# Reshaping a minibinder against a MobQ family relaxase

The surface covered by this binder lay across a few strands of a MobQ family relaxase from Enterobacterales. It combined a hydrophobic patch with a cluster of histidines, bordered by a helix and several charged loops. The binder, a 72-residue miniprotein, met it mainly with its first helix and third strand.

Target sequence: MAIFHQNFKILTRTTKDGKSKSSLYLAAYNNRERLTDELTGQTFDYTKKDDLYTNGIILPDGAPEHFRDRSTLWNSAERAESRKDSQLCRSFIVALPRELNGEQNEELLQQYIKKNFVKKGMCADYAIHGINSKNPHAHVMLTMREVNQHGFCAKKNRDWNKKQNMDIWRRSWAVS

Starting binder: MKYRFVLFRKDGSFVTFIEEAEDEDEDEVFSRVLSSLRSIPGFDENKAILSIEEDFDDSEDISSFSDFLASQ

Structure prediction before any mutation:
Amino acid sequence: MAIFHQNFKILTRTTKDGKSKSSLYLAAYNNRERLTDELTGQTFDYTKKDDLYTNGIILPDGAPEHFRDRSTLWNSAERAESRKDSQLCRSFIVALPRELNGEQNEELLQQYIKKNFVKKGMCADYAIHGINSKNPHAHVMLTMREVNQHGFCAKKNRDWNKKQNMDIWRRSWAVS
Amino acid sequence: MKYRFVLFRKDGSFVTFIEEAEDEDEDEVFSRVLSSLRSIPGFDENKAILSIEEDFDDSEDISSFSDFLASQ
Repeated sequence: MAIFHQNFKILTRTTKDGKSKSSLYLAAYNNRERLTDELTGQTFDYTKKDDLYTNGIILPDGAPEHFRDRSTLWNSAERAESRKDSQLCRSFIVALPRELNGEQNEELLQQYIKKNFVKKGMCADYAIHGINSKNPHAHVMLTMREVNQHGFCAKKNRDWNKKQNMDIWRRSWAVS
Repeated sequence: MKYRFVLFRKDGSFVTFIEEAEDEDEDEVFSRVLSSLRSIPGFDENKAILSIEEDFDDSEDISSFSDFLASQ
């Protein structure tokens, strides 16, 4: 069997087919919220969807506390990316065990996120969908830049994109 | 859109495939693919990771979902 190394999805501001993207779109979609991209003025509204069980923002040590506000976090991330082809966030979806309840699944997910991403300096924004459905799952968004008390750092961490990290992150979930 | 899935078998091995979807959002694609996999022996839904990627390099040689199913 061949094991493929894969990157989690990296959302870029301008897609290869020329469409404009925003991390506020993905954050609104995942969290079933209404969010506005302050750079463009565009509003994304997914409040009519009703499958959200819970969500949360997990910040690394030293991050500004106001990043716990989802609009602030992702608009700050957008402002930190000055180019039209900038990488805006990393995202993925994981299946959740149907045998665990919502509280147990949130704890499992939070520990996975803290261990693999937040400890490395990423901010994480997760949302659990369909907890009582046939396919409970979680969406996870990760910031691309390290953060300190003043906000996002100017330098991206190239180690986060290495293929060996993707394999480690996938295997870490499998043993959780 | 093309979605890459990475799944664990009960023996801990990985499988990867690509599924294309035009009129489904991420939640719909995820639910449809995962439901189809439940009929396959050896699938461990409690340890499954589905990493859905909308963009990927077309030069990668990865089986389609239908080819994966046919091989089971």

Every structure and binding outcome here was computed rather than measured. At each step, a script made several replacements in the parent, the best design up to that point.

## Step 1: Ile49Lys + Glu53His + Glu54Trp

This variant was predicted to bind more loosely than the parent, which was kept. Binder Ile49, on the third strand, had rested against target Arg170 and Trp173, and loop residue Glu54 had paired with target Lys9; Glu53 only grazed the target. No reliable pose emerged. A lysine beside an arginine and the loss of a salt bridge were both plausible costs.

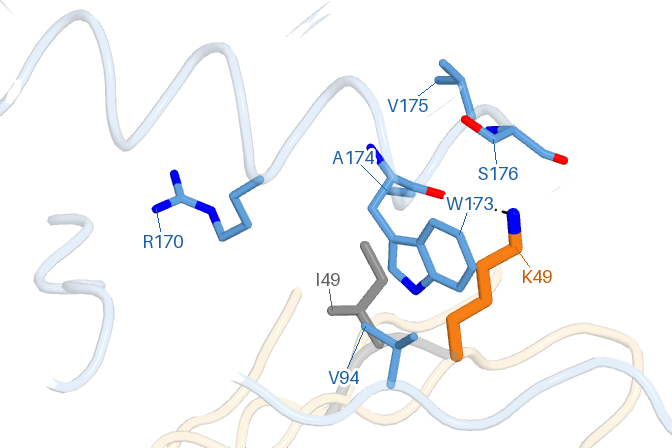
Ile49Lys near target Arg170 and Trp173, with the old side chain gray, the new one orange and target residues blue. Only one of the repeated predictions is pictured each time, with dashes for its possible hydrogen bonds; a bond that most other predictions lack is treated as absent in the text.

## Step 2: Asp27Ile + Phe30Trp + Ala48Lys + Ile49Tyr

The binder with these replacements was expected to bind less avidly, and the parent stayed. On the binder's first helix, Asp27 had hydrogen-bonded to target Tyr29, His129, His137 and His139 and formed a salt bridge with Arg32. Isoleucine could make none of those bonds. Tryptophan may also have crowded the place Phe30 held against target Ile93, Ala95 and His137, but without a dependable pose, neither could be separated from the two strand replacements.

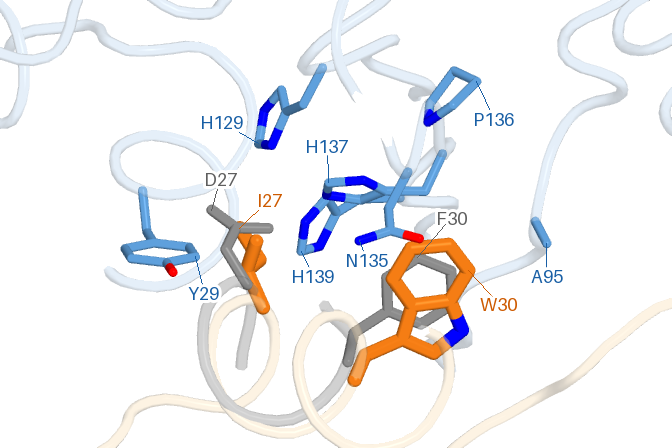
Asp27Ile + Phe30Trp, overlaid on the parent's pose, near target Tyr29, Ala95, His129, His137 and His139.

## Step 3: Asp27Asn + Glu54Thr

With this pair in place, predicted binding fell sharply, so it was dropped. The complex could not be modelled with confidence. Asparagine kept the shape of binder Asp27 but lacked its charge and exchanged one hydrogen-bond acceptor for a donor, suggesting that the target's histidines and Arg32 needed a true carboxylate. However, Thr54 also removed the charge that had paired with target Lys9.

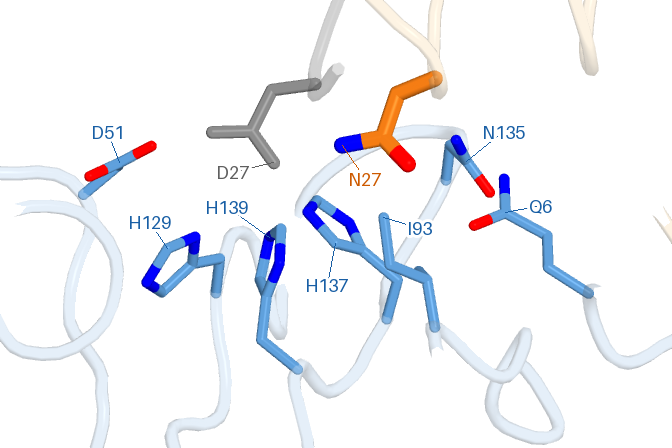
Asp27Asn near target His129, His137 and His139.

## Step 4: Glu26Asp + Ser51Val

Against the target, this variant performed better in prediction and became the parent. In the binder's helix, Glu26 had reached target Lys9 and Ile93; the shorter Asp26 leaned on Tyr29 instead. On the third strand, Ser51 had made little contact, whereas Val51 packed against target Phe8. Valine suits strands and nonpolar neighbours, which may have outweighed the lost salt bridge and binder Val6's lost contact with target Gln6.

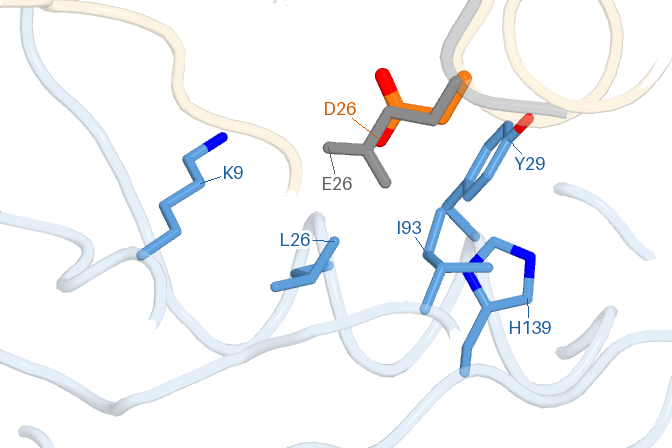
Glu26Asp near target Lys9, Tyr29 and Ile93.

## Step 5: Arg4Tyr + Arg9Tyr + Ser35Asp + Glu53Val

Swapping these in gave a stronger predicted binder, and all four were carried forward. Helix residue Asp35 kept serine's hydrogen bond to target Asn135 and added a salt bridge with Lys134. The pose shifted, Val53 met target Phe4 where Glu53 had touched Lys9, and binder Phe8 gained target Phe4 and Met166. Tyr4 gave up arginine's contacts with target Phe4 and Gln6, while Tyr9 only brushed Arg170. The new charge pair and nonpolar packing probably shared the credit.

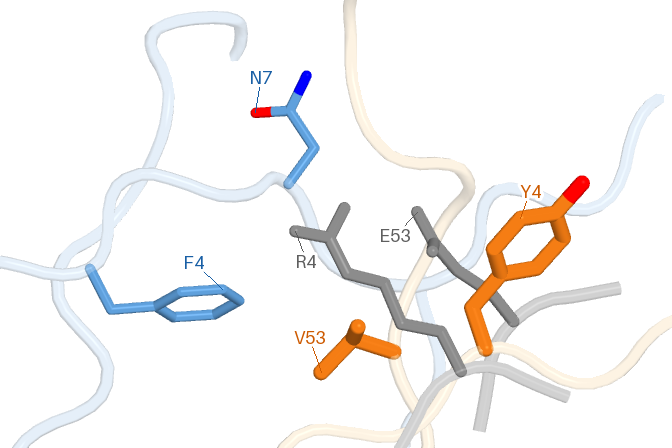
Glu53Val and Arg4Tyr near target Phe4 and Asn7, with the old binder overlaid on the new pose.

## Step 6: Asp35Ser + Ile49His

The predicted outcome was a much looser binder, leaving the parent unchanged. Restoring binder Ser35 preserved the hydrogen bond to target Asn135 but removed the salt bridge with Lys134. His49 lay against target Asp167 rather than Trp173, where isoleucine had packed. The variant thus surrendered a charge pair and a hydrophobic contact, and either could have mattered.

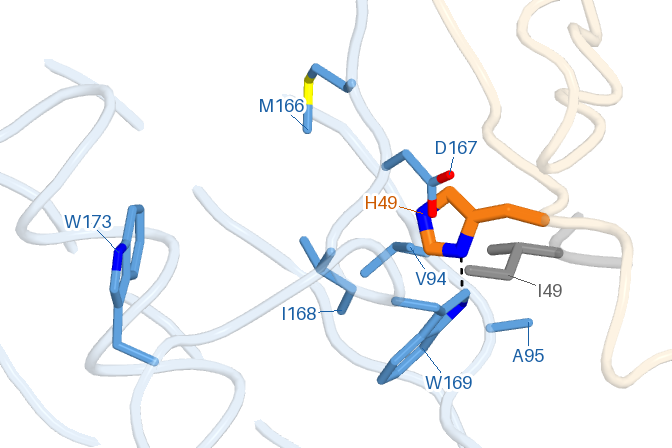
Ile49His near target Asp167 and Trp173.

## Step 7: Asp26Trp + Asp27His

The binder carrying this pair was expected to bind far less avidly and was set aside. Both binder aspartates had sat against target Tyr29, with Asp27 also engaging Arg32 and the three histidines. No trustworthy pose remained. A larger, usually neutral histidine was probably a poor substitute for that carboxylate, though the bulk of Trp26 may have contributed.

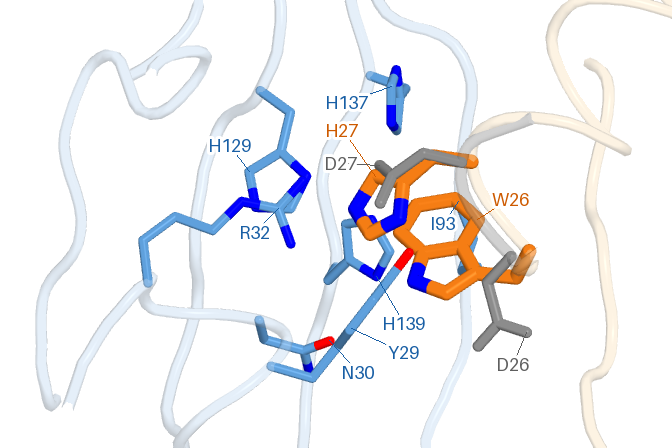
Asp27His + Asp26Trp, overlaid on the parent's pose, near target Tyr29, Arg32, His129, His137 and His139.

## Step 8: Tyr9Phe + Leu34Phe + Leu50Val

With these in place, modelled binding fell, and the parent was retained. The pose moved: the backbone of binder Leu50 had hydrogen-bonded to that of target Ala95, but Val50 bonded to Ile93. In the helix, Phe34 touched target Ala95 where leucine had touched Asn135, and Phe9 lost tyrosine's faint contact with Arg170. The altered strand pairing may have fitted less well, despite new contacts from binder Phe8 and Phe30.

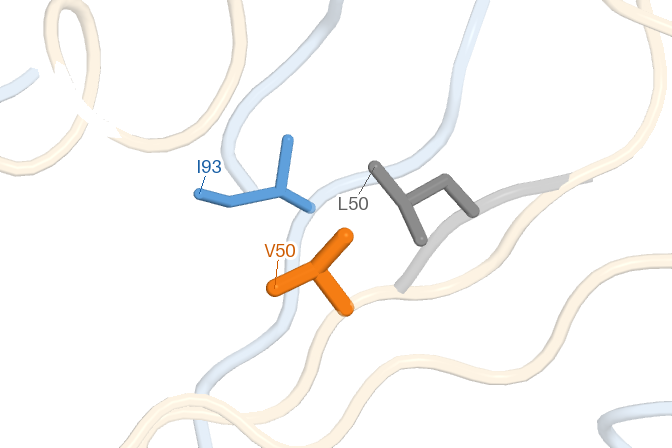
Leu50Val near target Ile93, with the old binder overlaid on the new pose.

## Step 9: Asp35His + Glu45Lys + Val51Met

This variant performed worse against the target in prediction and was discarded. Binder His35 lost the bonds to target Lys134 and Asn135, and Lys45 lost the salt bridge to Arg98. Met51 kept valine's contacts with target Phe92 and Val94 and also reached Phe8, Met166 and Trp169, while binder Asp44 and Lys47 found new salt bridges. These gains apparently did not repay the loss of two acids facing basic target loops.

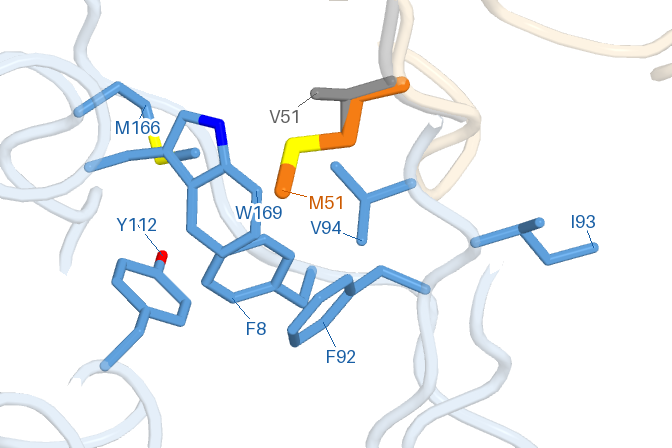
Val51Met among target Phe8, Phe92, Val94, Met166 and Trp169.

## Step 10: Lys10Leu + Asp26Ala + Ile49Met

Introducing these produced a weaker predicted binder, so the parent stood. Binder Ala26 barely reached target Tyr29 and Ile93, both of which aspartate had packed against, and binder Val6 and Phe14 lost contacts near the target's N-terminus. Meanwhile, loop residue Leu10 gained target Arg171, and Met49 traded Trp173 for Val94, Ile168, Trp169 and Arg170. Touching more residues did not ensure a better result, perhaps because packing loosened elsewhere.

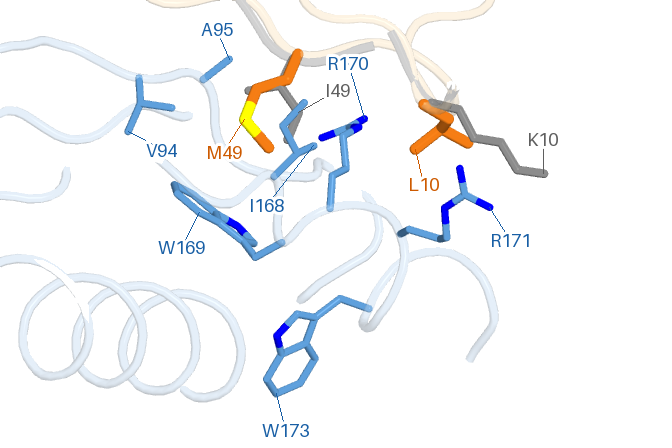
Ile49Met and Lys10Leu near target Val94, Trp169, Arg170 and Arg171.

## Step 11: Phe14Tyr + Ile52Leu + Asp57Asn

The predicted outcome was a tighter binder, which became the parent. On the binder's second strand, Tyr14 retained only target Phe4 from phenylalanine's contacts with Ala2, Ile3 and Phe4. Leu52 kept isoleucine's backbone bond and packing with target Ile93, and position 57 remained without a stable contact. Binder Lys10 newly touched target Trp169, but the contacts did not clearly explain the gain.

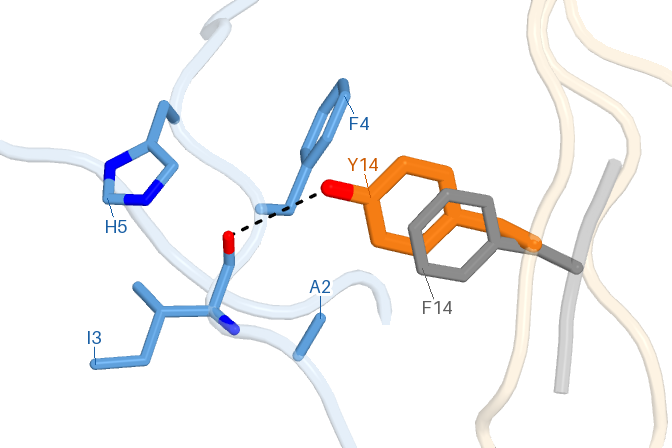
Phe14Tyr near target Ala2, Ile3 and Phe4.

## Step 12: Phe8Trp + Gly12Tyr + Asp25Tyr + Asp26Tyr

The binder with these aromatic residues was expected to bind much less avidly, and none was kept. Binder Asp25, just before the helix, had hydrogen-bonded to target Tyr29 and paired with target Lys49. Asp26 had also touched Tyr29, and binder Phe8 had packed on target Phe4 and Met166. No convincing pose was found. Lost charge, crowding or strain from replacing the flexible Gly12 could each have been responsible.

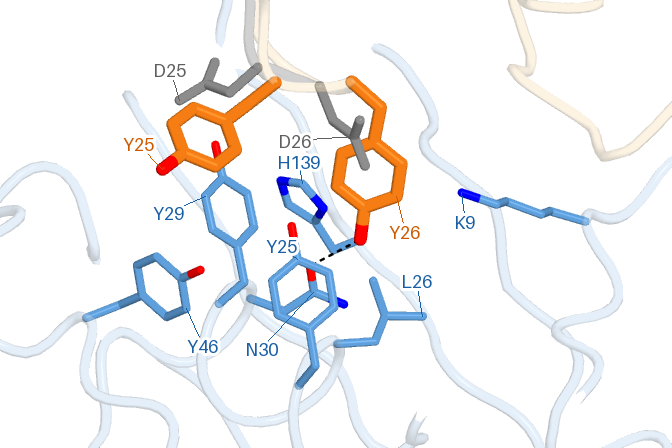
Asp26Tyr + Asp25Tyr near target Tyr25, Leu26 and Tyr29.

## Step 13: Asp26Tyr + Ser36Gln + Ile49Val

With this set in place, predicted binding rose, giving a new parent. Binder Tyr26 packed against both target Tyr29 and Ile93, where aspartate had touched only Tyr29. Val49 largely withdrew from isoleucine's contacts with target Ile168 and Trp169, position 36 still made no lasting contact, and Asp27 lost one hydrogen bond to Tyr29. The added aromatic packing was the likeliest benefit, suggesting that Tyr26 alone had not caused the previous step's decline.

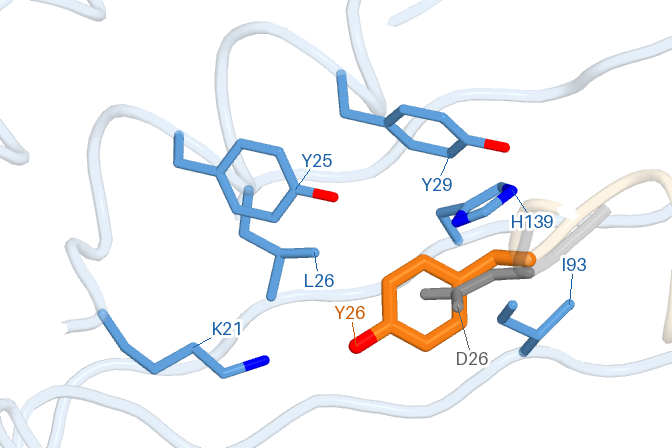
Asp26Tyr near target Tyr29 and Ile93.

## Step 14: Lys10Gln + Phe30Arg + Leu52Ile

Against the target, this variant was predicted to perform far worse, and the parent remained. It had no reliable pose. Binder Phe30 had covered target Ile93, Val94, Ala95 and His137, a largely nonpolar site ill-suited to arginine's charge. That replacement was the main suspect, since Lys10 had scarcely touched the target and earlier parents had accommodated Ile52.

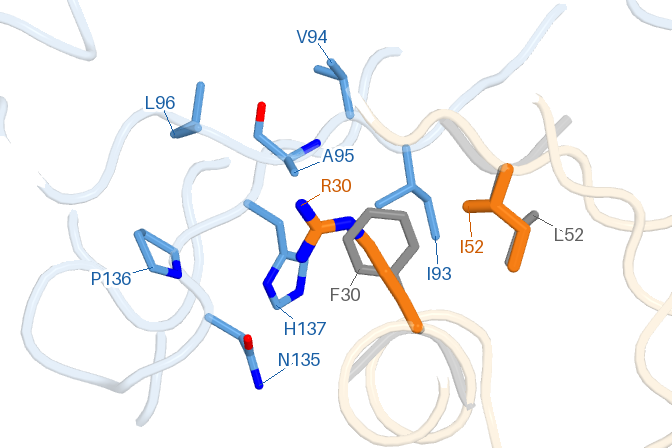
Phe30Arg + Leu52Ile, overlaid on the parent's pose, near target Ile93, Val94, Ala95 and His137.

## Step 15: Lys10Glu + Phe30Tyr + Lys47Tyr

Swapping these in left a much weaker predicted binder, which was not adopted. Again the pose was uncertain. The binder's two loop lysines had made little or no contact, pointing to Tyr30, whose hydroxyl may have found neither room nor a partner where phenylalanine had packed. Removing both positive charges could also have mattered.

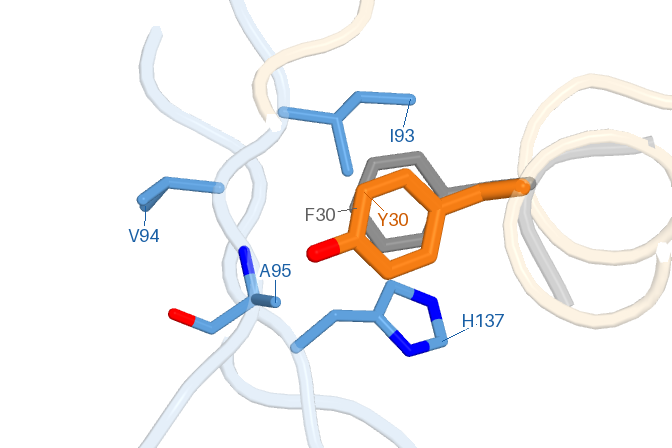
Phe30Tyr, overlaid on the parent's pose, near target Ile93, Val94, Ala95 and His137.

## The resulting design

The best design came from step 13 and accumulated the replacements of steps 4, 5, 11 and 13, with Tyr26 superseding Asp26. It was predicted to bind far better than the starting binder, with a confidently modelled interface.

Final binder: MKYYFVLFYKDGSYVTFIEEAEDEDYDEVFSRVLDQLRSIPGFDENKAVLVLVEDFNDSEDISSFSDFLASQ

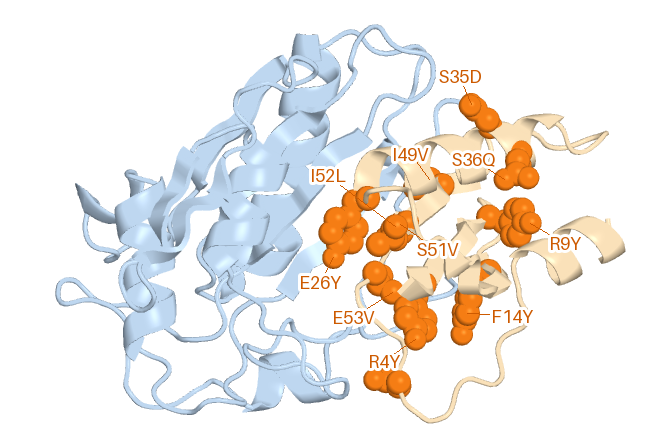
The final complex, with the target pale blue, the binder pale orange and side chains that differ from the start as orange spheres.

## What this target wants from a binder

The predictions favored two anchors on the binder's helix: Asp27, a compact carboxylate facing target Arg32, His129, His137 and His139, and Phe30, a plain aromatic ring over Ile93, Val94 and Ala95. Every variant altering either lost its confident pose, although other replacements always came along.

Around them, the models favored Tyr26 against target Tyr29 and Ile93, and binder acids facing basic target residues: Asp25 with Lys49, Asp35 with Lys134, Glu45 with Arg98, and Glu54 or Asp55 with Lys9. Along the third strand, they favored aliphatic residues, with Leu50 and Leu52 bonding to the target's backbone and Val51 packing on target Phe92 and Val94.

The predictions argued against removing those acids, putting anything larger or more polar at binder position 30, or placing long, polar or aromatic side chains at position 49, where isoleucine and valine were tolerated.